Q: Which surface of the target does this binder cover?

A: The target is acyl carrier protein from Gammaproteobacteria, a small helical protein that carries growing acyl chains. The binder, a nanobody, is modelled against a face formed by helices and the loops between them. That face is strongly acidic in places, with a few basic, polar and greasy side chains among the acids. Both the structures and the binding effects discussed here are computed estimates, which only experiments could confirm.

Q: These are the two chains, with residues numbered sequentially along each.

Target: MSTVNVSQILEAIENANLVADVTALDLDKPLRDQGIDSLDFSGVLFNVEEAFGIEIPDDDIDGIQTINQIVTYVNAKV

Starting binder: EVQLVESGGGVVQPGGSLRLSCVASRIIFENGLFAWYRQTPGNQRDWLATIGPDGSASYADSVKGRFTVSRDNAKNTVYLQMNSLRPEDTALYYCRDILSGYWGQGTLVTVSS

In silico complex, binder last:
């Protein structure tokens, strides 16, 4: 089983073109607290879904707030 | 067949503290993403906090600085330490294993003078 790492998640976020500099993001701080509004956050998660071939139900979205949490989630779903 | 059992709810005065527990069974607990939610009648469940496998935690703005989520992998337990409780914190509190999608049954917290 391939392990999805932070760099792959950051690349998917960067490819969404919703964040100016993914390297400036704090991995343990909610994206919504780092200047990424709710619409952009939804777009980020959509691009992660597409990049890794997974589905993130609406019920899970609020509980997945940080890059490290996204990494954990994606690894459990691929 | 994942089971999550919340406990620790009760009646407390404003300014008081409670610690909620969520015991998980039949999962690989150490890999899990666990979150706490609360619900008042007639409303959607509100997310409060999430804790990941490495112990990193995130919090909703409404509880940041007052609530602390933690986990004890040896006991398969997630905790929510609630301090400086307000009447607005009165709700049914749920834990969730995000990766499996299972919810606990809930534990009631009542904050009233």
């Amino acid at each position: 089983m391939s392990t999805v790492n932070v760099s792959q998640i950051l690349e998917a976020i960067e490819n969404a073109n919703l964040v100016a500099d993914v390297t400036a993001l704090d991995l343990d701080k909610p994206l919504r607290d780092q200047g990424i509004d709710s619409l952009d956050f939804s777009g980020v998660l959509f691009n992660v879904e597409e990049a890794f071939g997974i589905e993130i139900p609406d019920d899970d979205i609020d509980g997945i707030q940080t890059i490290n949490q996204i990494v954990t989630y994606v690894n459990a779903k691929v | 067949e994942v089971q999550l059992v919340e406990s620790g709810g009760g009646v407390v005065q404003p300014g008081g503290s409670l610690r909620l527990s969520c015991v998980a069974s039949r999962i690989i607990f150490e890999n899990g993403l666990f979150a706490w939610y609360r619900q008042t009648p007639g409303n959607q469940r509100d997310w409060l906090a999430t804790i990941g496998p490495d112990g990193s935690a995130s919090y909703a703005d409404s509880v940041k600085g007052r609530f602390t989520v933690s986990r004890d992998n040896a006991k398969n337990t997630v905790y929510l330490q609630m301090n400086s409780l307000r009447p607005e914190d009165t709700a049914l509190y749920y834990c969730r294993d995000i990766l499996s999608g299972y919810w606990g049954q809930g534990t009631l917290v009542t904050v009233s003078s």

The starting binder has no reliable predicted pose, so its contacts are unknown. The first variant carries L33->M in CDR1 and I98->M in CDR3. Is the effect on affinity positive, negative, or null?

A: Positive, by prediction, and both changes carry forward. M33 now rests against the target's Q69, T72 and Y73, and M98 against its D60 and G63. Methionine is long and flexible, which may help it fit a mixed surface, but the pair doesn't show which change matters more.

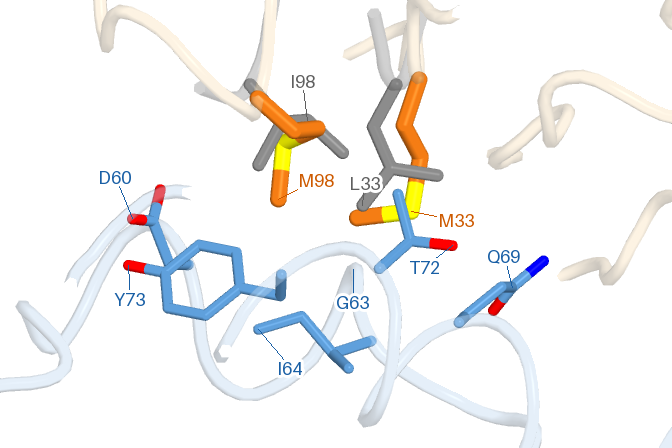
Close-up of L33->M and I98->M near the target's D60, G63, I64, Q69, T72 and Y73, with the old side chains gray, the new ones orange and the target's residues blue. Throughout, dashed lines are the polar contacts of just the one model drawn; the text counts only contacts that most of the models share.

Q: Next come two CDR2 changes, P53->S and S58->M. In the current lead, P53 sits against the target's T72, and S58 against its P30 and Q65. What's the binding verdict?

A: Unfavorable: much weaker binding is predicted, so the lead stands. The variant has no dependable pose, so there are no new contacts to read. Losing proline's rigidity or placing a bulkier, greasier chain at 58 could each be to blame, and the pair can't separate them.

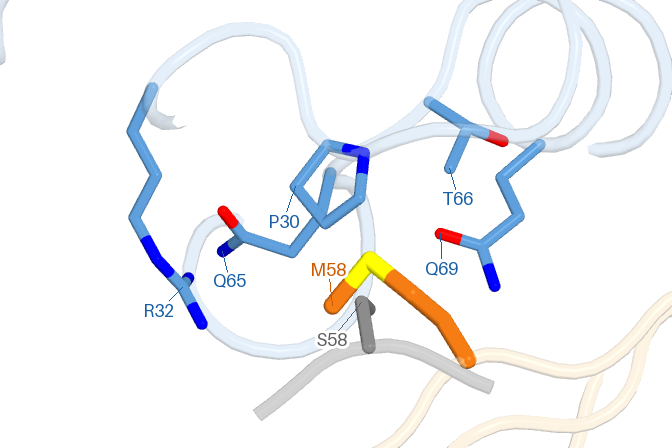
Close-up of S58->M near the target's P30, R32, Q65, T66 and Q69.

Q: G52->D is a single change in CDR2. G52 has no steady contact with the target. Tighter or looser binding?

A: Tighter, the model predicts, and D52 joins the lead. It hydrogen-bonds to the target's Q69 and lies against it, which glycine, lacking a side chain, could not do. The likely gain is that polar partner. There are costs: D52 sits near the target's D28, a like charge, and the binder's K64 loses its salt bridge with the target's D33.

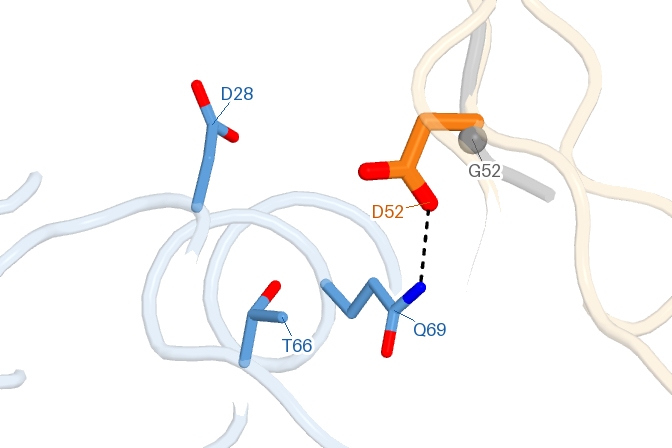
Close-up of G52->D near the target's D28, T66 and Q69.

Q: This variant pairs T50->I with S58->I, both in CDR2. The side chain of T50 hydrogen-bonds to the backbone of the target's G63, while S58 touches Q65 and hydrogen-bonds to Q69. I was wondering whether you might tell me if these changes make a weaker binder.

A: Yes, a much weaker one, according to the prediction, and neither change is kept. The pose is no longer reliable. Isoleucine can't replace either side-chain hydrogen bond, which may be part of the problem, though the two changes aren't separated here.

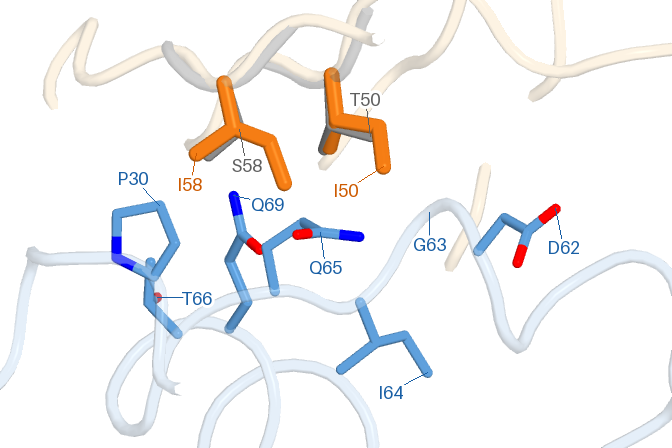
Close-up of S58->I and T50->I, with the variant laid onto the earlier design's pose, near the target's P30, D62, G63, I64, Q65, T66 and Q69.

Q: If you tried T50->I with S100->T in CDR3, what outcome for binding would you anticipate? T50 still hydrogen-bonds to the backbone of the target's G63, and S100 has no steady contact.

A: Essentially no change is expected, so the lead stays as it was. I50 gives up the bond to G63 and leans on the target's Q69 instead, while T100 only grazes K77. The binder's S58 also loses its hydrogen bond to Q69. Perhaps the new greasy contact roughly offsets the lost polar ones.

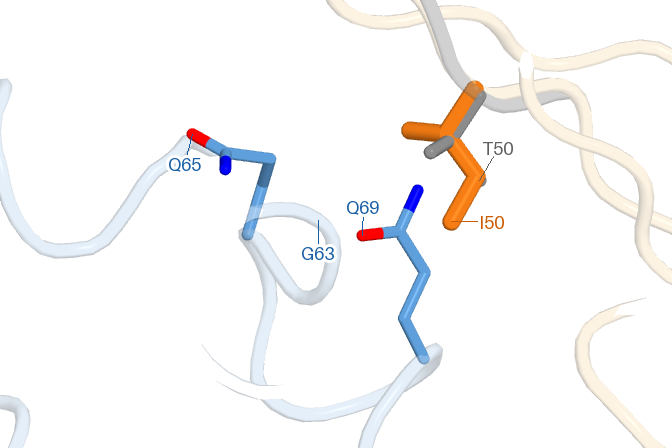
Close-up of T50->I near the target's G63, Q65 and Q69.

Q: Now Y59->W in CDR2 comes with L99->I in CDR3. The backbone of Y59 hydrogen-bonds to the target's R32. L99 nestles against T72 and A76, and its backbone bonds to K77. Is the effect on affinity positive, negative, or null?

A: Negative, by prediction, so both are dropped. W59 has no steady contact, and I99 keeps A76 and the K77 bond but loses T72. The binder's R96 gains contacts with the target's D59, while its W103 loses its own contact there. Isoleucine's different branching may fit the T72 side less well, but the tryptophan could equally be at fault.

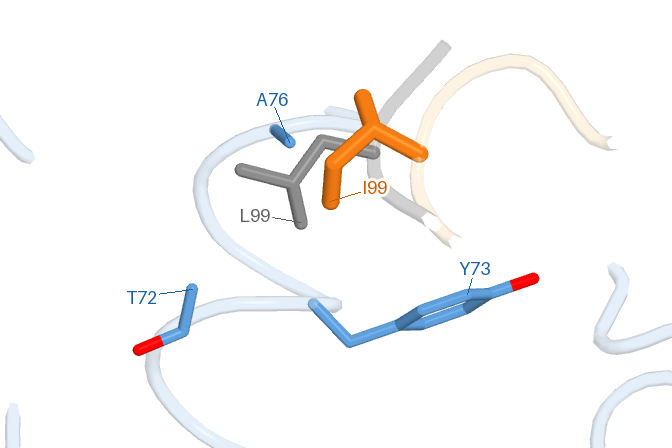
Close-up of L99->I near the target's T72, Y73 and A76.

Q: The next variant has D54->R in CDR2 and R96->W in CDR3. D54 lies near the target's D28, a like charge, and R96 forms a salt bridge with D60. What's the binding verdict?

A: Unfavorable: the prediction is far weaker binding, and the lead is unchanged. R54 does form a salt bridge with the target's D28, but W96 merely lies against D59 and D60. One plausible cost is the loss of R96's positive charge beside those acids. D52 also loses its hydrogen bond to Q69, so the cause isn't isolated.

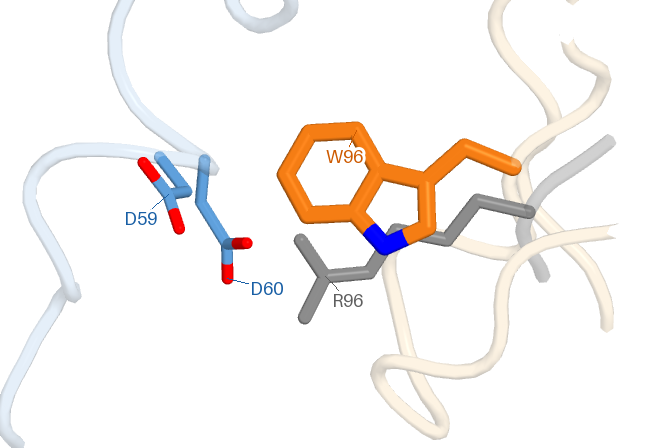
Close-up of R96->W near the target's D59 and D60.

Q: M33->F in CDR1 is combined with D52->S in CDR2. M33 touches the target's Q69, T72 and Y73; D52 sits near D28 and hydrogen-bonds to Q69. Tighter or looser binding?

A: Looser, on the computed estimate, so M33 and D52 remain. F33 keeps all three of M33's contacts, whereas S52 only brushes Q69. Serine's shorter side chain may not reach its old partner well, though the phenylalanine can't be cleared of blame.

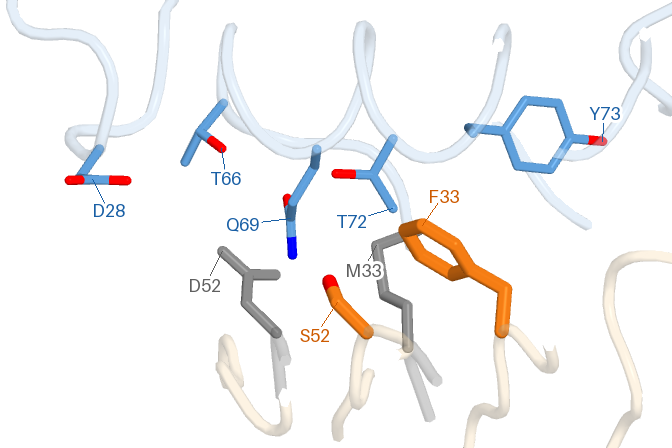
Close-up of M33->F and D52->S near the target's D28, T66, Q69, T72 and Y73.

Q: Here T50->I is made alone. T50 still hydrogen-bonds to the backbone of the target's G63. I was wondering whether you might tell me if this makes a weaker binder.

A: Yes, a weaker one is predicted, and T50 stays. I50 rests on the target's Q69 but can't make the side-chain bond to G63, and S58 again loses its bond to Q69. Those polar losses may explain the decline. With S100->T alongside, the same change came out neutral, so its cost seems to depend on context.

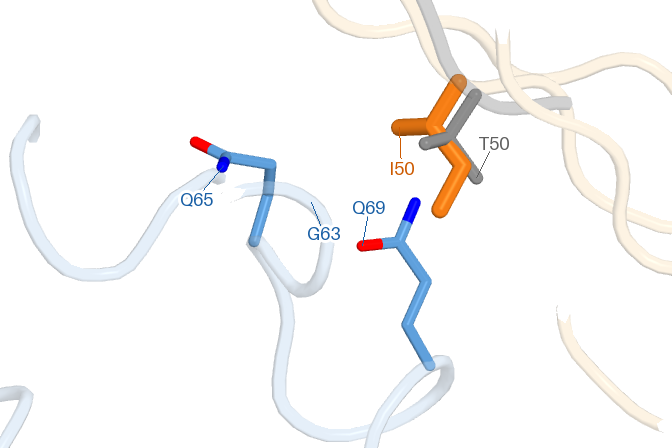
Close-up of the single change T50->I near the target's G63, Q65 and Q69.

Q: If you tried T50->I together with S56->L, also in CDR2, what outcome for binding would you anticipate? T50 has its bond to G63, and S56 makes only slight contact with the target's D28.

A: An improvement is predicted, and both changes enter the lead. I50 lies against Q69, L56 lies against D28, and the binder's Y37 gains contact with D59. Against that, D52 loses its contacts with Q69, and P53 its contact with T72. L56's larger side chain may add useful contact, since I50 alone looked unfavorable, but L56 hasn't been tested by itself.

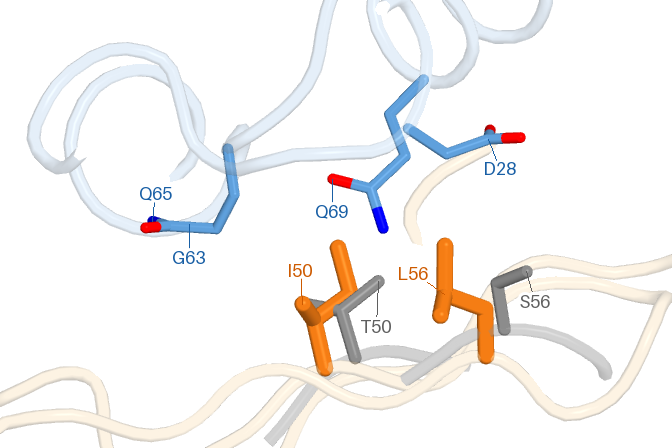
Close-up of T50->I and S56->L near the target's D28, G63, Q65 and Q69.

Q: The following variant has S58->I in CDR2 and S100->T in CDR3. S58 rests against the target's Q65, and S100 grazes K77. Is the effect on affinity positive, negative, or null?

A: Strongly negative, by prediction, so neither is adopted. I58 actually reaches more of the target, touching P30, Q65 and T66, while T100 still only grazes K77. Y37 loses its contact with D59, but the contacts don't really explain so large a drop.

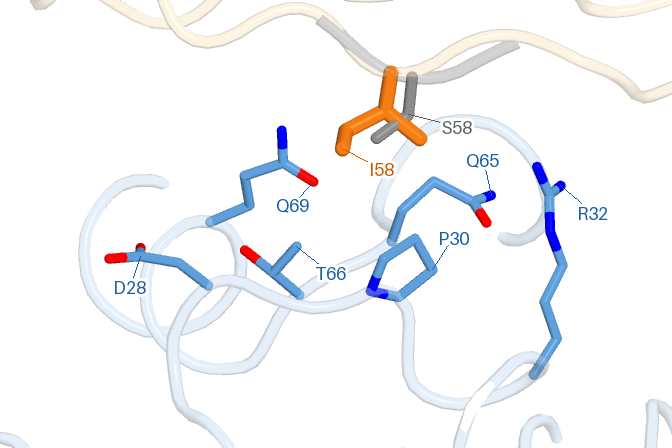
Close-up of S58->I near the target's D28, P30, R32, Q65, T66 and Q69.

Q: M98->H is a single change in CDR3. M98 sits against the target's D60 and G63. What's the binding verdict?

A: Unfavorable: binding is predicted to be far weaker, and M98 stays. No trustworthy pose remains, so histidine's contacts can't be described. Losing methionine's flexible, greasy chain is the likely problem, even though the neighboring acids might seem to welcome histidine.

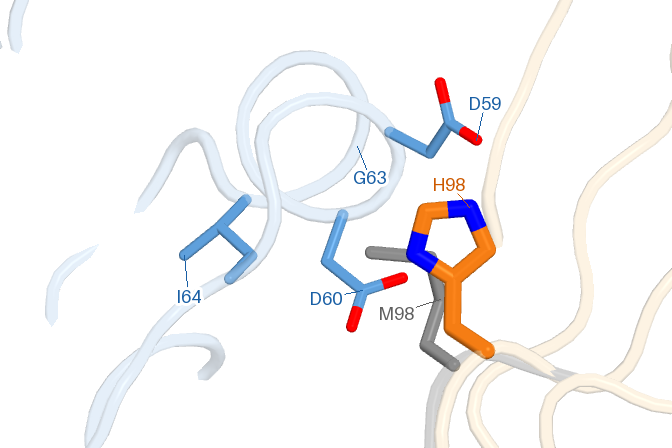
Close-up of M98->H near the target's D59, D60, G63 and I64.

Q: L99->S is another single CDR3 change. L99 rests against the target's T72 and A76, and its backbone hydrogen-bonds to K77. Tighter or looser binding?

A: Much looser, the prediction says, so L99 is retained. The pose is lost as well. Serine is small and polar, so it probably can't fill the greasy contact that leucine makes.

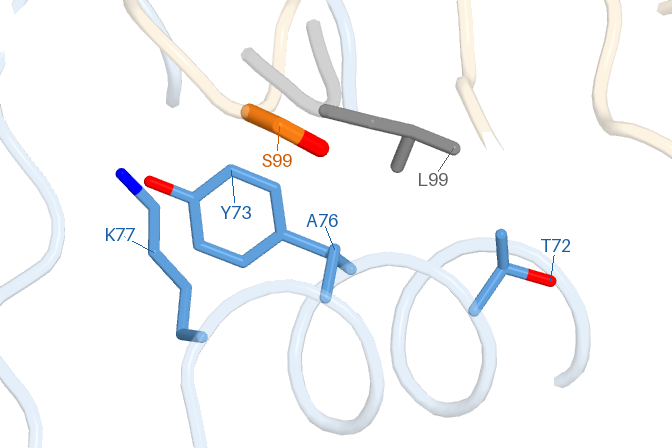
Close-up of L99->S near the target's T72, Y73, A76 and K77.

Q: Next, D54->G and S58->Y are made together in CDR2. D54 now has no steady contact, and S58 touches the target's Q65. I was wondering whether you might tell me if this makes a weaker binder.

A: Not weaker; stronger, by prediction, and both changes carry forward. G54 still touches nothing steadily. Y58 lies across the target's P30, Q65, T66 and Q69, and its side chain hydrogen-bonds to the backbone of D28. A large aromatic ring with a polar end plausibly suits this mixed patch, although the glycine may contribute too.

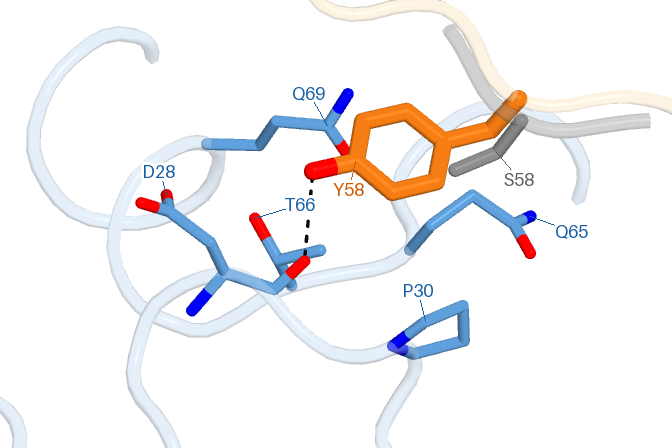
Close-up of S58->Y near the target's D28, P30, Q65, T66 and Q69.

Q: If you tried Y58->R in the binder, what outcome for binding would you anticipate? Y58 has the contacts you just described.

A: A steep decline is predicted, so Y58 stays. The variant has no dependable pose. Arginine is long and can hydrogen-bond, but it has no aromatic ring and brings a positive charge near the target's own R32, either of which could hurt.

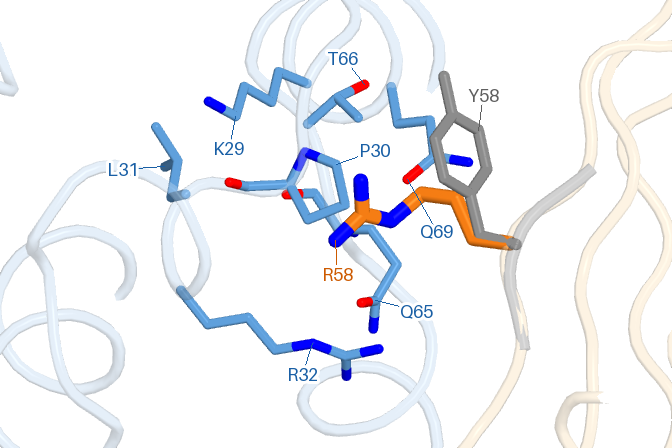
Close-up of Y58->R, with the variant laid onto the earlier design's pose, near the target's K29, P30, L31, R32, Q65, T66 and Q69.

Q: This variant joins Y58->L in CDR2 with M98->V in CDR3. Y58 holds its broad patch and the D28 bond, while M98 rests against the target's D60 and its backbone bonds to K77. Is the effect on affinity positive, negative, or null?

A: Strongly negative, by prediction, and the lead is unchanged. Again no reliable pose survives. Leucine lacks tyrosine's ring and hydroxyl, and valine is shorter than methionine, so either swap could contribute.

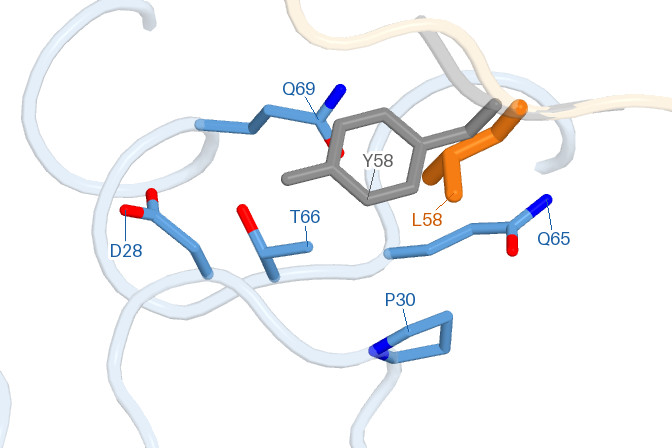
Close-up of Y58->L near the target's D28, P30, Q65, T66 and Q69.

Q: M33->Y in CDR1 now comes with I50->H in CDR2. M33 touches the target's Q69 and Y73, and I50 lightly brushes G63, Q65 and Q69. What's the binding verdict?

A: Unfavorable: much weaker binding is predicted, so M33 and I50 remain. With the pose lost, there are no contacts to compare. Both replacements are more polar and bring rings into the spot, which may fit poorly, but the pair leaves the culprit open.

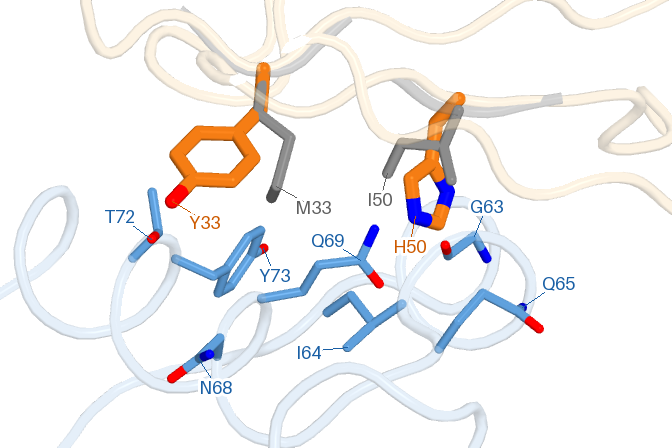
Close-up of M33->Y and I50->H, with the variant laid onto the earlier design's pose, near the target's G63, I64, Q65, N68, Q69, T72 and Y73.

Q: Y59->W in CDR2 is paired with M98->K in CDR3. The backbone of Y59 hydrogen-bonds to the target's R32; M98 lies against D60, with its backbone bonded to K77. Tighter or looser binding?

A: Far looser, in the model's estimate, and neither change is kept. W59 only skims R32. K98's side chain hydrogen-bonds to the backbone of the target's D59, D60 and D62, yet M98's bond to K77 is gone, as are M33's contact with Y73 and Y37's with D59. Those losses may outweigh the new bonds.

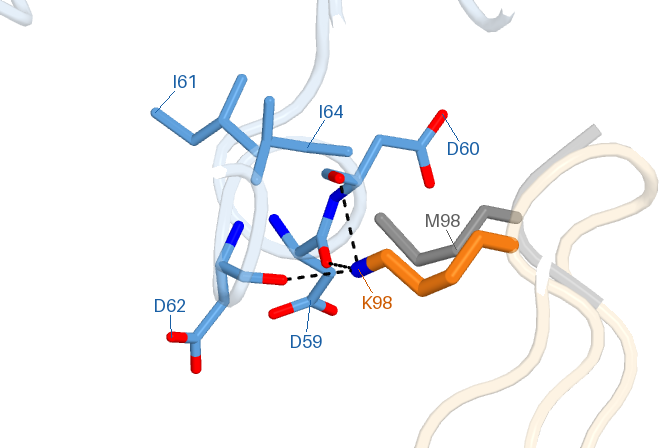
Close-up of M98->K near the target's D59, D60, I61, D62 and I64.

Q: Which design comes out on top, and what does it look like?

A: The best is the lead that gained G54 and Y58. It differs from the start by L33->M, T50->I, G52->D, D54->G, S56->L, S58->Y and I98->M. It is predicted to bind far better than the start, with a confident modelled interface.

Final binder: EVQLVESGGGVVQPGGSLRLSCVASRIIFENGMFAWYRQTPGNQRDWLAIIDPGGLAYYADSVKGRFTVSRDNAKNTVYLQMNSLRPEDTALYYCRDMLSGYWGQGTLVTVSS

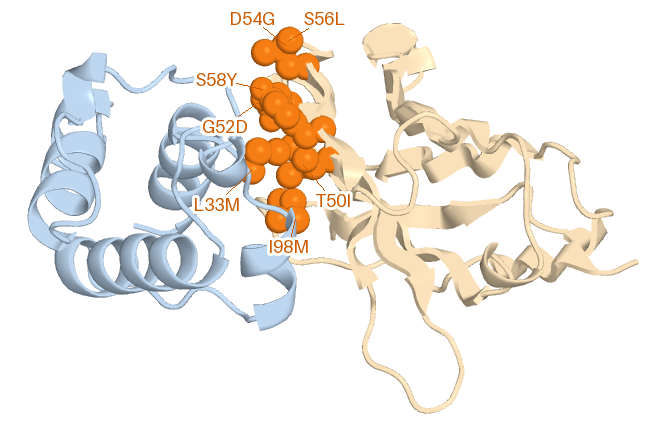
The whole final complex, with the target pale blue, the binder pale orange, and the side chains that differ from the start shown as orange spheres.

Q: So what does this target want from a binder?

A: The predictions favor a large aromatic with a polar end at 58, where tyrosine spans the target's P30, Q65, T66 and Q69 and reaches D28. Arginine alone fails there, and isoleucine, leucine and methionine fail in pairs. In CDR3, they favor flexible, greasy methionine at 98 and leucine at 99, against the target's D60 and its T72 and A76. Histidine at 98 and serine at 99 each fail alone.

Keeping arginine at 96, in a salt bridge with the target's D60, also looks wise, though its replacement was tested only in a pair. Methionine at 33 is favored on similar terms: phenylalanine and tyrosine both did worse, but always with a second change. The same doubt covers tryptophan at 59.

Aspartate at 52 helped by itself, despite the nearby D28, but its bond to Q69 doesn't persist in the final design. Isoleucine at 50 is best treated as a partner to leucine at 56, since alone it was unfavorable.

The broader caution is that matching charge or adding contacts isn't enough. Arginine at 54, lysine at 98 and isoleucine at 58 all gained plausible contacts in variants predicted to bind far worse.